# Antibody substitutions at a helical site on a winged helix-turn-helix regulator

An arginine on a target helix marks one side of this site, where it meets the antibody's light chain. Small hydrophobic residues occupy the middle, and a loop carrying a glutamate faces the heavy chain. The target is a winged helix-turn-helix transcriptional regulator from Phenylobacterium conjunctum, possibly a single domain of it, and the binder is an antibody Fv.

Target sequence: MVITMDEQEISLSSTAAFLCASLAEGSRVLGVDPVSTLIILSAMQETDARPRSASALSRQLGLARETARRRVQDLRKAGFLAPPSSDEDGLELIERAEIAALSVMLADLAIQHARTFDGGRPVVDGPAQDTSF

Starting Fv: VH: DVQLQESGPSLVKPSQTLSLTCSVTGDSVTNDWWSWIRKFPGNRLEYMGYVTKKGKTVYNPSLKSRISITRDTSKNQYYLDLNSVTTEDTATYYCANLLRFYWGQGTLVTVSA VL: DIVLTQSPATLSVTPGNSVSLSCRASQSVKAIFHWYQQKSHESPRLLIKYADTLASGIPSRFSGSGSGTDFTLSINSVETEDFGMYFCQQFKSDPLTFGGGTKLEIK

Modelled complex:
């Protein structure tokens, strides 16, 4: 018995839509460009995955080093990122309404994305299968 | 599903402290931002304050010296205390999550001698 | 404080006609701006979130537009259940604020 969806094609299409919506809606809500939105998203990652410097951010996102430094400085000035306590400070988000709103909006988009496929899990043993669609 | 329910007295005397409880089900009070809003006679809504995920409180400056918002994680509740009330504090009080757009049913509190 | 000014204060409409409600912010709230409906004896009900996104379960006759300081709620072909109060709300800056409301009533 084979439980079939075109999981690869559906996953790629829905993932692309999720990424586009996340950047577009994040940029609209925050009032910043998509690169700045990506930097804020990088700072939302778990502590171990979060880039700890503009140089690490540059490598993670494929930005030129000076572009990353300038954008981080701009976001600190705009009050999205905490001031550094040293040159090697991590990218710490300030707890503010705009960031909280973005976090909730992204969670909603991620839930919608998850609903477009079986979360990558096979259908569990069950009565007769509706194979292949 | 997240549900919010206000509880507390419906009548409070002037100069006393108005104390309300919001009971939260379906989410933890430490996972989100939780607020109090009131609606006056005449349909004017006023934001009162919120407590953030990390426990920071932010109050409307118009209420700054009179308002306190606290939470109890073991009961999954958060609270409003409004000191030194007057008849102008008569309103319907709502607990709400304004990030996820959950509202309680509201509770009318009348301040009267 | 960011002041939200709603206009008109009262809007009388015959069911079937379309209306637009205005909310203007005293300074930019970007798109962190929401529309609520509140009927008598009910809690506020979210209609539009983030200026233009229809909330779950809300009929498509409702729509929102604007960003920054000028926002519009549109109701295409008003139905009898649409009468009540409409509030705008910003969550961009503390203190969070609501508009004074627009009463939509039957003509």
């Amino acid at each position: 018995m084979v439980i079939t969806m075109d999981e690869q094609e559906i996953s790629l299409s829905s993932t692309a839509a999720f990424l586009c919506a996340s950047l577009a809606e994040g940029s609209r809500v925050l009032g910043v460009d998509p690169v700045s939105t990506l930097i804020i998203l990088s700072a939302m990652q778990e502590t171990d995955a979060r880039p700890r410097s503009a140089s690490a951010l540059s490598r993670q996102l494929g930005l030129a080093r000076e572009t990353a430094r300038r954008r981080v400085q701009d976001l600190r000035k705009a009050g999205f990122l905490a001031p550094p306590s040293s040159d090697e400070d991590g990218l710490e988000l300030i707890e503010r309404a705009e960031i909280a709103a973005l976090s909730v909006m992204l969670a909603d988009l991620a839930i919608q994305h998850a609903r477009t496929f079986d979360g990558g899990r096979p259908v569990v043993d069950g009565p007769a299968q509706d194979t292949s669609f | 599903d997240v549900q919010l329910q206000e509880s507390g007295p419906s009548l409070v005397k002037p100069s006393q402290t108005l104390s309300l409880t919001c009971s939260v089900t379906g989410d933890s009070v430490t996972n989100d931002w939780w607020s109090w809003i009131r609606k006056f006679p005449g349909n004017r809504l006023e934001y009162m304050g919120y407590v953030t995920k990390k426990g920071k409180t932010v109050y409307n400056p118009s209420l700054k010296s009179r308002i306190s918002i606290t939470r109890d994680t073991s009961k999954n509740q958060y609270y409003l205390d409004l000191n030194s009330v007057t008849t102008e504090d008569t309103a319907t009080y709502y607990c709400a999550n304004l990030l996820r757009f959950y509202w309680g049913q509201g509770t009318l509190v009348t301040v009267s001698a | 404080d960011i002041v939200l000014t709603q206009s008109p204060a009262t809007l009388s409409v015959t069911p079937g006609n379309s209306v637009s409600l205005s909310c203007r912010a005293s300074q930019s709230v970007k798109a962190i701006f929401h529309w609520y409906q509140q009927k008598s004896h009910e809690s506020p009900r979210l209609l539009i979130k983030y200026a233009d996104t229809l909330a779950s379960g809300i009929p498509s006759r409702f729509s929102g537009s604007g960003s920054g300081t000028d926002f519009t709620l549109s109701i295409n072909s008003v139905e009898t259940e649409d009468f009540g109060m409409y509030f705008c709300q910003q969550f961009k800056s503390d203190p969070l604020t609501f508009g004074g409301g627009t009463k939509l009533e039957i003509k």

All structures and binding changes described here are computed, and none is a laboratory measurement. Heavy- and light-chain residues carry the prefixes H: and L:, target residues carry none, and numbering is sequential along each chain. Each trial modifies the best design so far, called the reference, and is compared with it.

## H:L99N/L:Y50G

H:Leu99 packs against Ala100, Ala101 and Val104. L:Tyr50 lies on Val29 and Ala101 and makes a backbone hydrogen bond with Arg28. The double substitution is predicted to be very harmful, and the variant cannot be placed reliably on the target. Both changes strip nonpolar surface from the hydrophobic middle of the site, a plausible cause, although their effects cannot be separated.

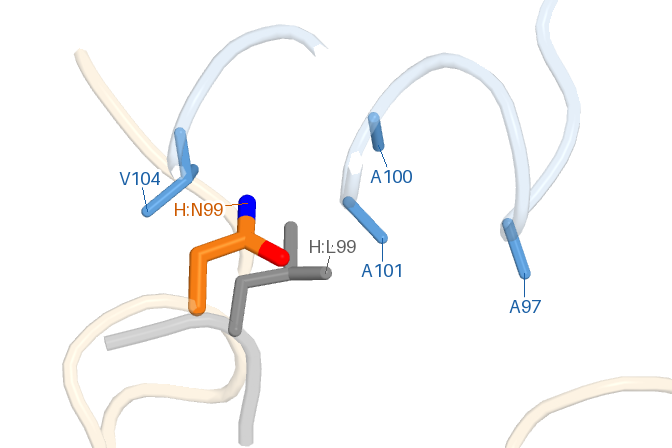
H:L99N, overlaid on the earlier pose near Ala100, Ala101 and Val104, with the old side chain gray, the new one orange and target residues blue. Throughout, dashed lines are the polar contacts of just the one model drawn; the text follows the consensus of the predictions, so the two can differ.

## H:R100E/L:I32Q

H:Arg100 rests on Val104, and L:Ile32 on Val29 and Glu98. The calculation strongly disfavors this pair and gives no trustworthy binding geometry. A polar glutamine may be a poor cover for Val29, and a glutamate may be equally unsuitable beside Val104.

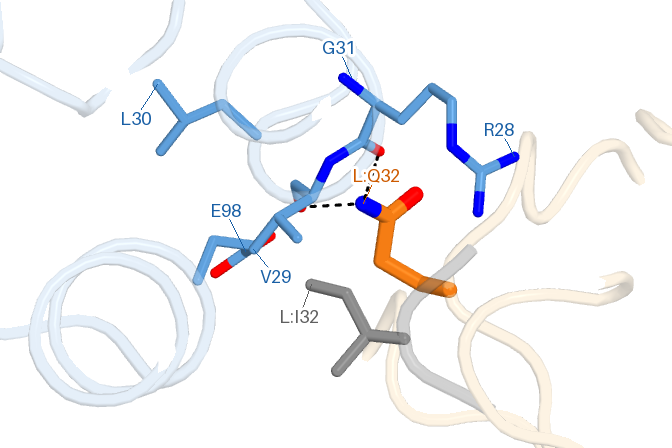
L:I32Q beside Val29, Leu30 and Glu98.

## L:D52E/L:K92P

L:Asp52 forms a salt bridge with Arg28, while L:Lys92 packs on Glu98 close to the similarly charged Arg96. The variant ranks level with the reference and is not retained. L:Pro92 still touches Glu98, but L:Glu52 has no persistent partner. The pose shifts, L:Ile32 leaves Glu98, and L:Tyr50 loses Arg28 and Val29. Relief of the repulsion with Arg96 may offset these losses.

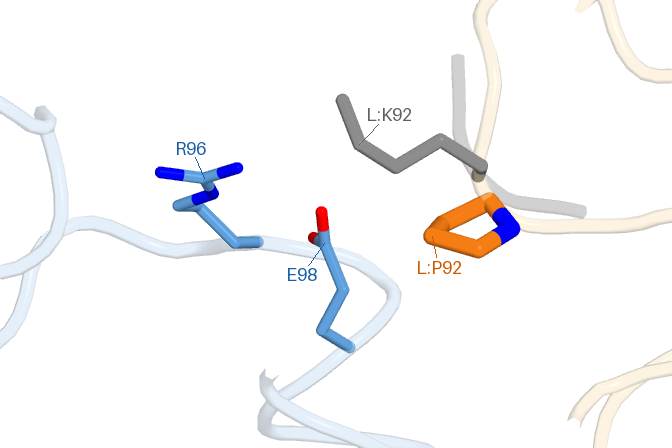
L:K92P with Arg96 and Glu98.

## H:R100G/L:D52E

This trial removes the H:Arg100 side chain from Val104 and again lengthens L:Asp52, the partner of Arg28. The predicted effect is neutral, and the reference stands. H:Gly100 makes no lasting contact, and L:Glu52 only grazes Arg28. In a shifted pose, H:Phe101 takes over Val104, H:Leu98 replaces H:Trp33 on Ala97, and L:Lys30 hydrogen-bonds to the Gly31 backbone. Neighboring residues apparently compensate, so the arginine seems dispensable.

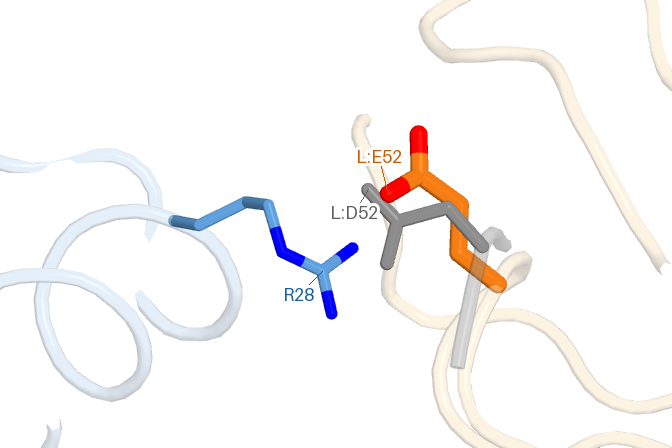
L:D52E next to Arg28.

## L:A31D/L:K92R

L:Ala31 lightly touches Arg28 and Val29, and L:Lys92 lies against Glu98 near Arg96. Together the substitutions are predicted to destabilize the complex and are discarded. Yet L:Asp31 forms a salt bridge with Arg28, and L:Arg92 does so with Glu98. These contacts do not explain the result, although the pose also moves, and exposed ion pairs often barely repay the cost of shedding water.

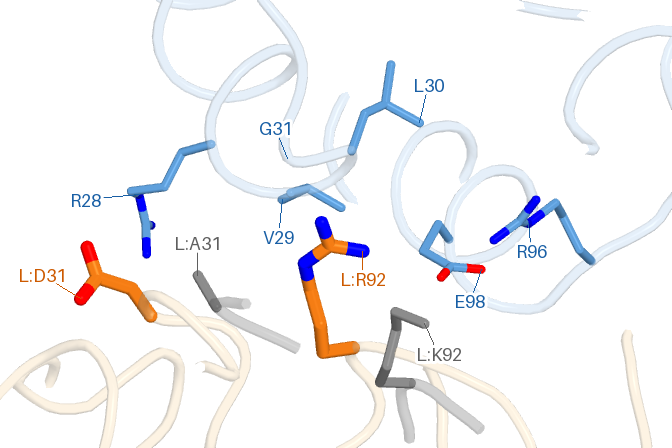
L:A31D/L:K92R among Arg28, Val29, Arg96 and Glu98.

## L:K30H/L:S93D

L:Lys30 hydrogen-bonds to the Leu30 backbone, whereas L:Ser93 has no consistent contact. The variant ranks higher and becomes the reference. L:His30 keeps the hydrogen bond and also packs against Leu30 and Gly31, while L:Asp93 just reaches Arg96. A flat ring suits the exposed backbone around a glycine, and an acid complements the arginine, so either change may contribute.

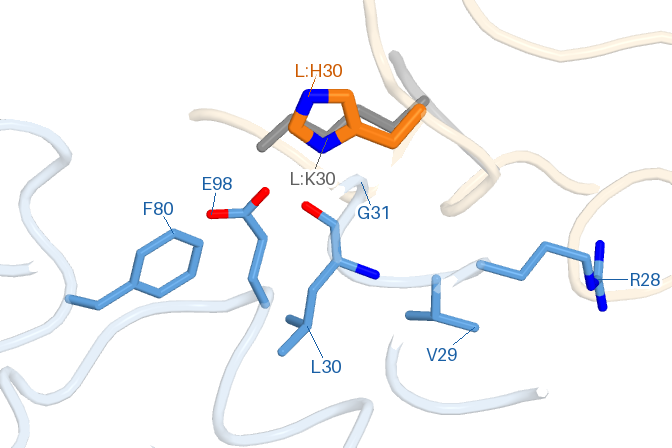
L:K30H near Val29, Leu30 and Gly31.

## H:T52H/L:Y50N

H:Thr52 packs on and hydrogen-bonds to Glu95, and L:Tyr50 spans Arg28, Val29 and Ala101. The predicted effect is strongly negative, and neither substitution is kept. H:His52 preserves the Glu95 contacts, but L:Asn50 retains only the backbone hydrogen bond with Arg28. H:Trp33 also loses Glu95, and H:Leu99 loses Ala101. Asparagine is probably too short to replace the ring's packing, though the bulkier histidine may share the blame.

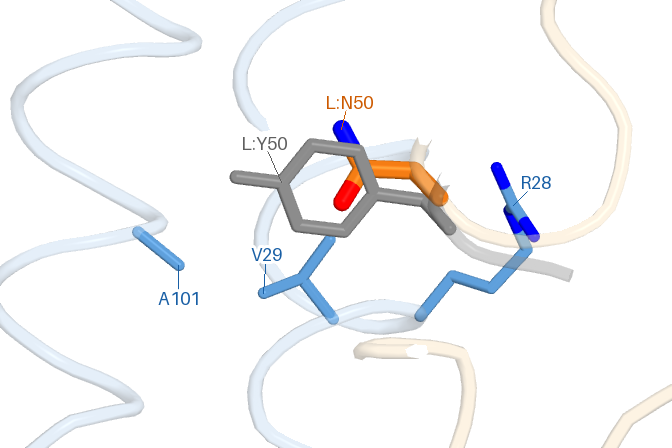
L:Y50N with Arg28, Val29 and Ala101.

## H:K56R/L:Y50R

H:Lys56 sits at the margin of Glu95, and L:Tyr50 covers Val29 and Ala101. The pair is predicted to be harmless but brings no gain, leaving the reference unchanged. H:Arg56 engages Glu95 through a salt bridge and a hydrogen bond to its backbone. L:Arg50 keeps the backbone bond with Arg28 and reaches Met105, while the pose shifts and H:Leu99 leaves Ala101 and Val104. A long side chain may partly stand in for tyrosine where glycine and asparagine cannot, or the new Glu95 contacts may mask a loss.

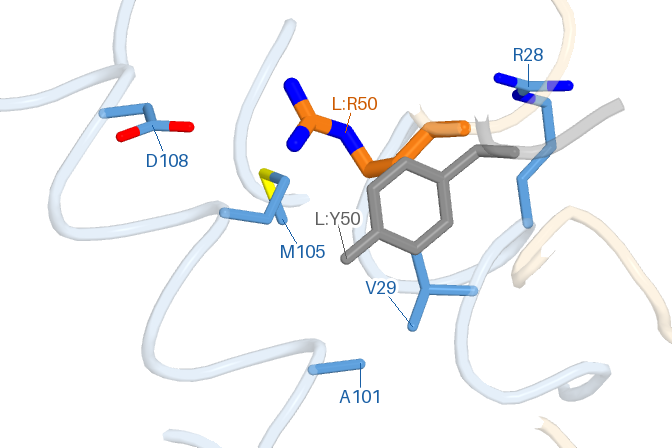
L:Y50R among Arg28, Val29, Ala101 and Met105.

## L:A55H/L:K92H

L:Ala55 has no regular contact with the target, and L:Lys92 lies on Glu98 near Arg96. The calculation neither favors nor disfavors the variant, which is set aside. L:His55 likewise finds no partner. L:His92 packs on and hydrogen-bonds to Glu98, and H:Lys54 gains a backbone hydrogen bond with Glu95. As with proline, removing the positive charge at L:92 yields no evident net benefit.

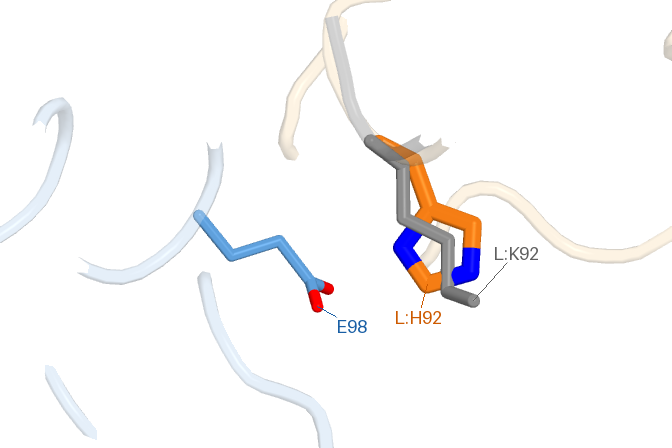
L:K92H beside Glu98.

## L:D52N/L:F91L

L:Asp52 is paired with Arg28, and L:Phe91 packs on Ala97. These substitutions are predicted to be helpful, and both are carried forward. L:Asn52 exchanges the salt bridge for a hydrogen bond, while L:Leu91 only brushes Ala97 and Glu98. The lighter contacts offer no clear explanation. A neutral amide may hold Arg28 at a lower desolvation cost, or leucine may fit more easily.

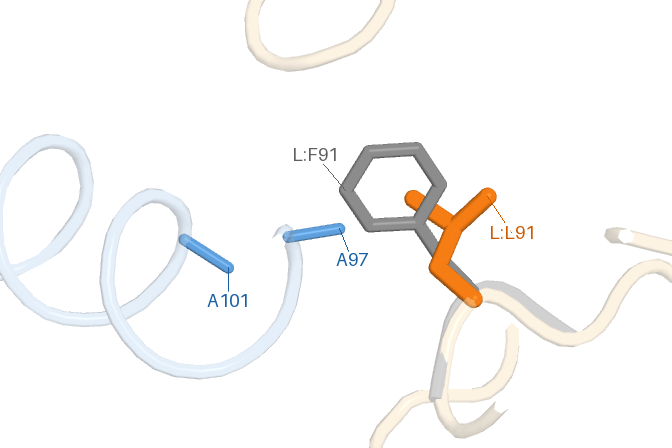
L:F91L near Ala97 and Ala101.

## H:L98K/L:T53V

Both original residues are peripheral, with H:Leu98 grazing Ala97 and L:Thr53 grazing Glu25 and Arg28. The variant ranks lower and is dropped. The new side chains make the same faint contacts, but the pose changes, separating L:His30 from Leu30 and L:Lys92 from Glu98. The cost therefore appears indirect, perhaps arising from altered support of the antibody loops.

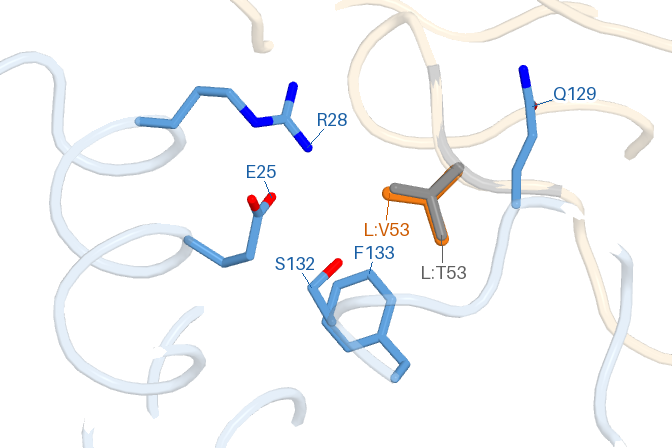
L:T53V near Glu25 and Arg28, with the earlier binder superimposed on the new pose.

## L:I32L/L:P95R

L:Ile32 packs on Val29 and Glu98, while L:Pro95 has no sustained target contact. The pair is predicted to stabilize the complex and joins the reference. L:Leu32 keeps the same partners, and L:Arg95 acquires none. Nearby, L:Leu91 settles on Ala97, L:Asp93 makes a backbone hydrogen bond with Glu98, L:Asp94 packs on Arg96, and L:Lys92 no longer lies close to Arg96. H:Leu99 loses Val104, and L:His30 loses its hydrogen bond. Replacing the proline may let the third light-chain loop fit more closely, although the leucine could also be responsible.

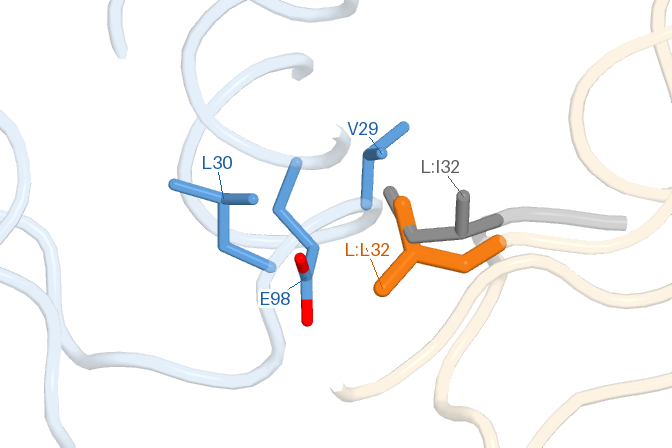
L:I32L against Val29, Leu30 and Glu98.

## H:T52H/L:N52E

H:Thr52 hydrogen-bonds to Glu95, and L:Asn52 to Arg28. The calculation disfavors the combination, so the reference is kept. L:Glu52 forms a salt bridge with Arg28 but also approaches the negative Glu25. H:His52 again holds Glu95, while H:Lys54 loses it. Charge repulsion and crowding around Glu95 are both plausible causes.

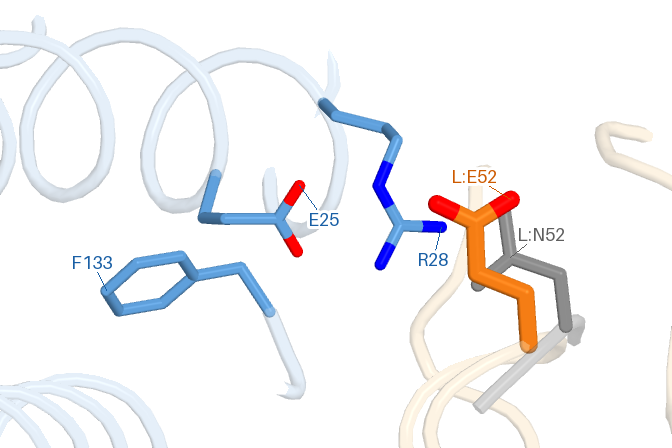
L:N52E with Glu25 and Arg28.

## H:T52E/L:D93G

H:Thr52 binds Glu95. L:Asp93 now forms a salt bridge with Arg96 and a backbone hydrogen bond with Glu98, despite sharing the latter's charge. The predicted effect is negative, and the variant is not adopted. H:Glu52 places an acid against Glu95, which loses its contacts with H:Trp33 and H:Lys54. L:Gly93 keeps only the backbone bond. Both the new repulsion and the missing salt bridge probably count against it.

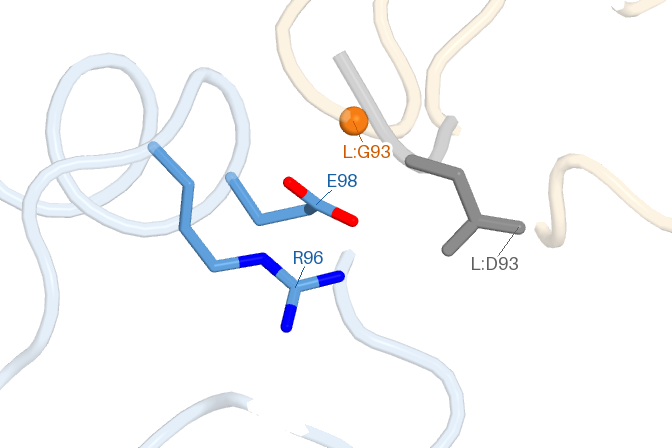
L:D93G near Arg96 and Glu98.

## The resulting design and what the site favors

The best design carries L:K30H/L:I32L/L:D52N/L:F91L/L:S93D/L:P95R and an unchanged heavy chain. It ranks far higher than the starting Fv, and its interface is modelled with confidence.

Final Fv: VH: DVQLQESGPSLVKPSQTLSLTCSVTGDSVTNDWWSWIRKFPGNRLEYMGYVTKKGKTVYNPSLKSRISITRDTSKNQYYLDLNSVTTEDTATYYCANLLRFYWGQGTLVTVSA VL: DIVLTQSPATLSVTPGNSVSLSCRASQSVHALFHWYQQKSHESPRLLIKYANTLASGIPSRFSGSGSGTDFTLSINSVETEDFGMYFCQQLKDDRLTFGGGTKLEIK

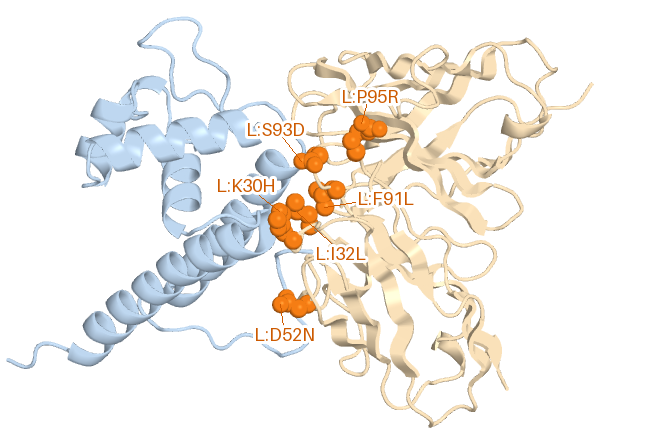
The final complex, with the target pale blue, the binder pale orange and side chains that differ from the start as orange spheres.

Because substitutions were made in pairs, preferences at single positions remain inferences. The predictions favor nonpolar cover over Val29, Ala97, Ala100, Ala101 and Met105, supplied by H:Trp33, H:Leu99, L:Leu32, L:Leu91 and the large L:Tyr50. Glu95 suits a small hydrogen-bond donor at H:52, flanked by H:Lys54 and H:Lys56.

On the light-chain side, the favored design presents a neutral amide at L:52 to Arg28, a histidine ring at L:30 to Leu30 and Gly31, and an aspartate at L:93 to Arg96. L:Asp94 adds contacts with Arg96 and the Ala97 backbone, while L:Lys49 and L:Ser56 reach Ser132 and Asp130 at the edge.

The predictions argue against small or short polar residues at H:99 and L:50, glutamine at L:32, and histidine or glutamate at H:52. They also give little reason to add salt bridges for their own sake, especially where an acid reaching for Arg28 would also meet Glu25.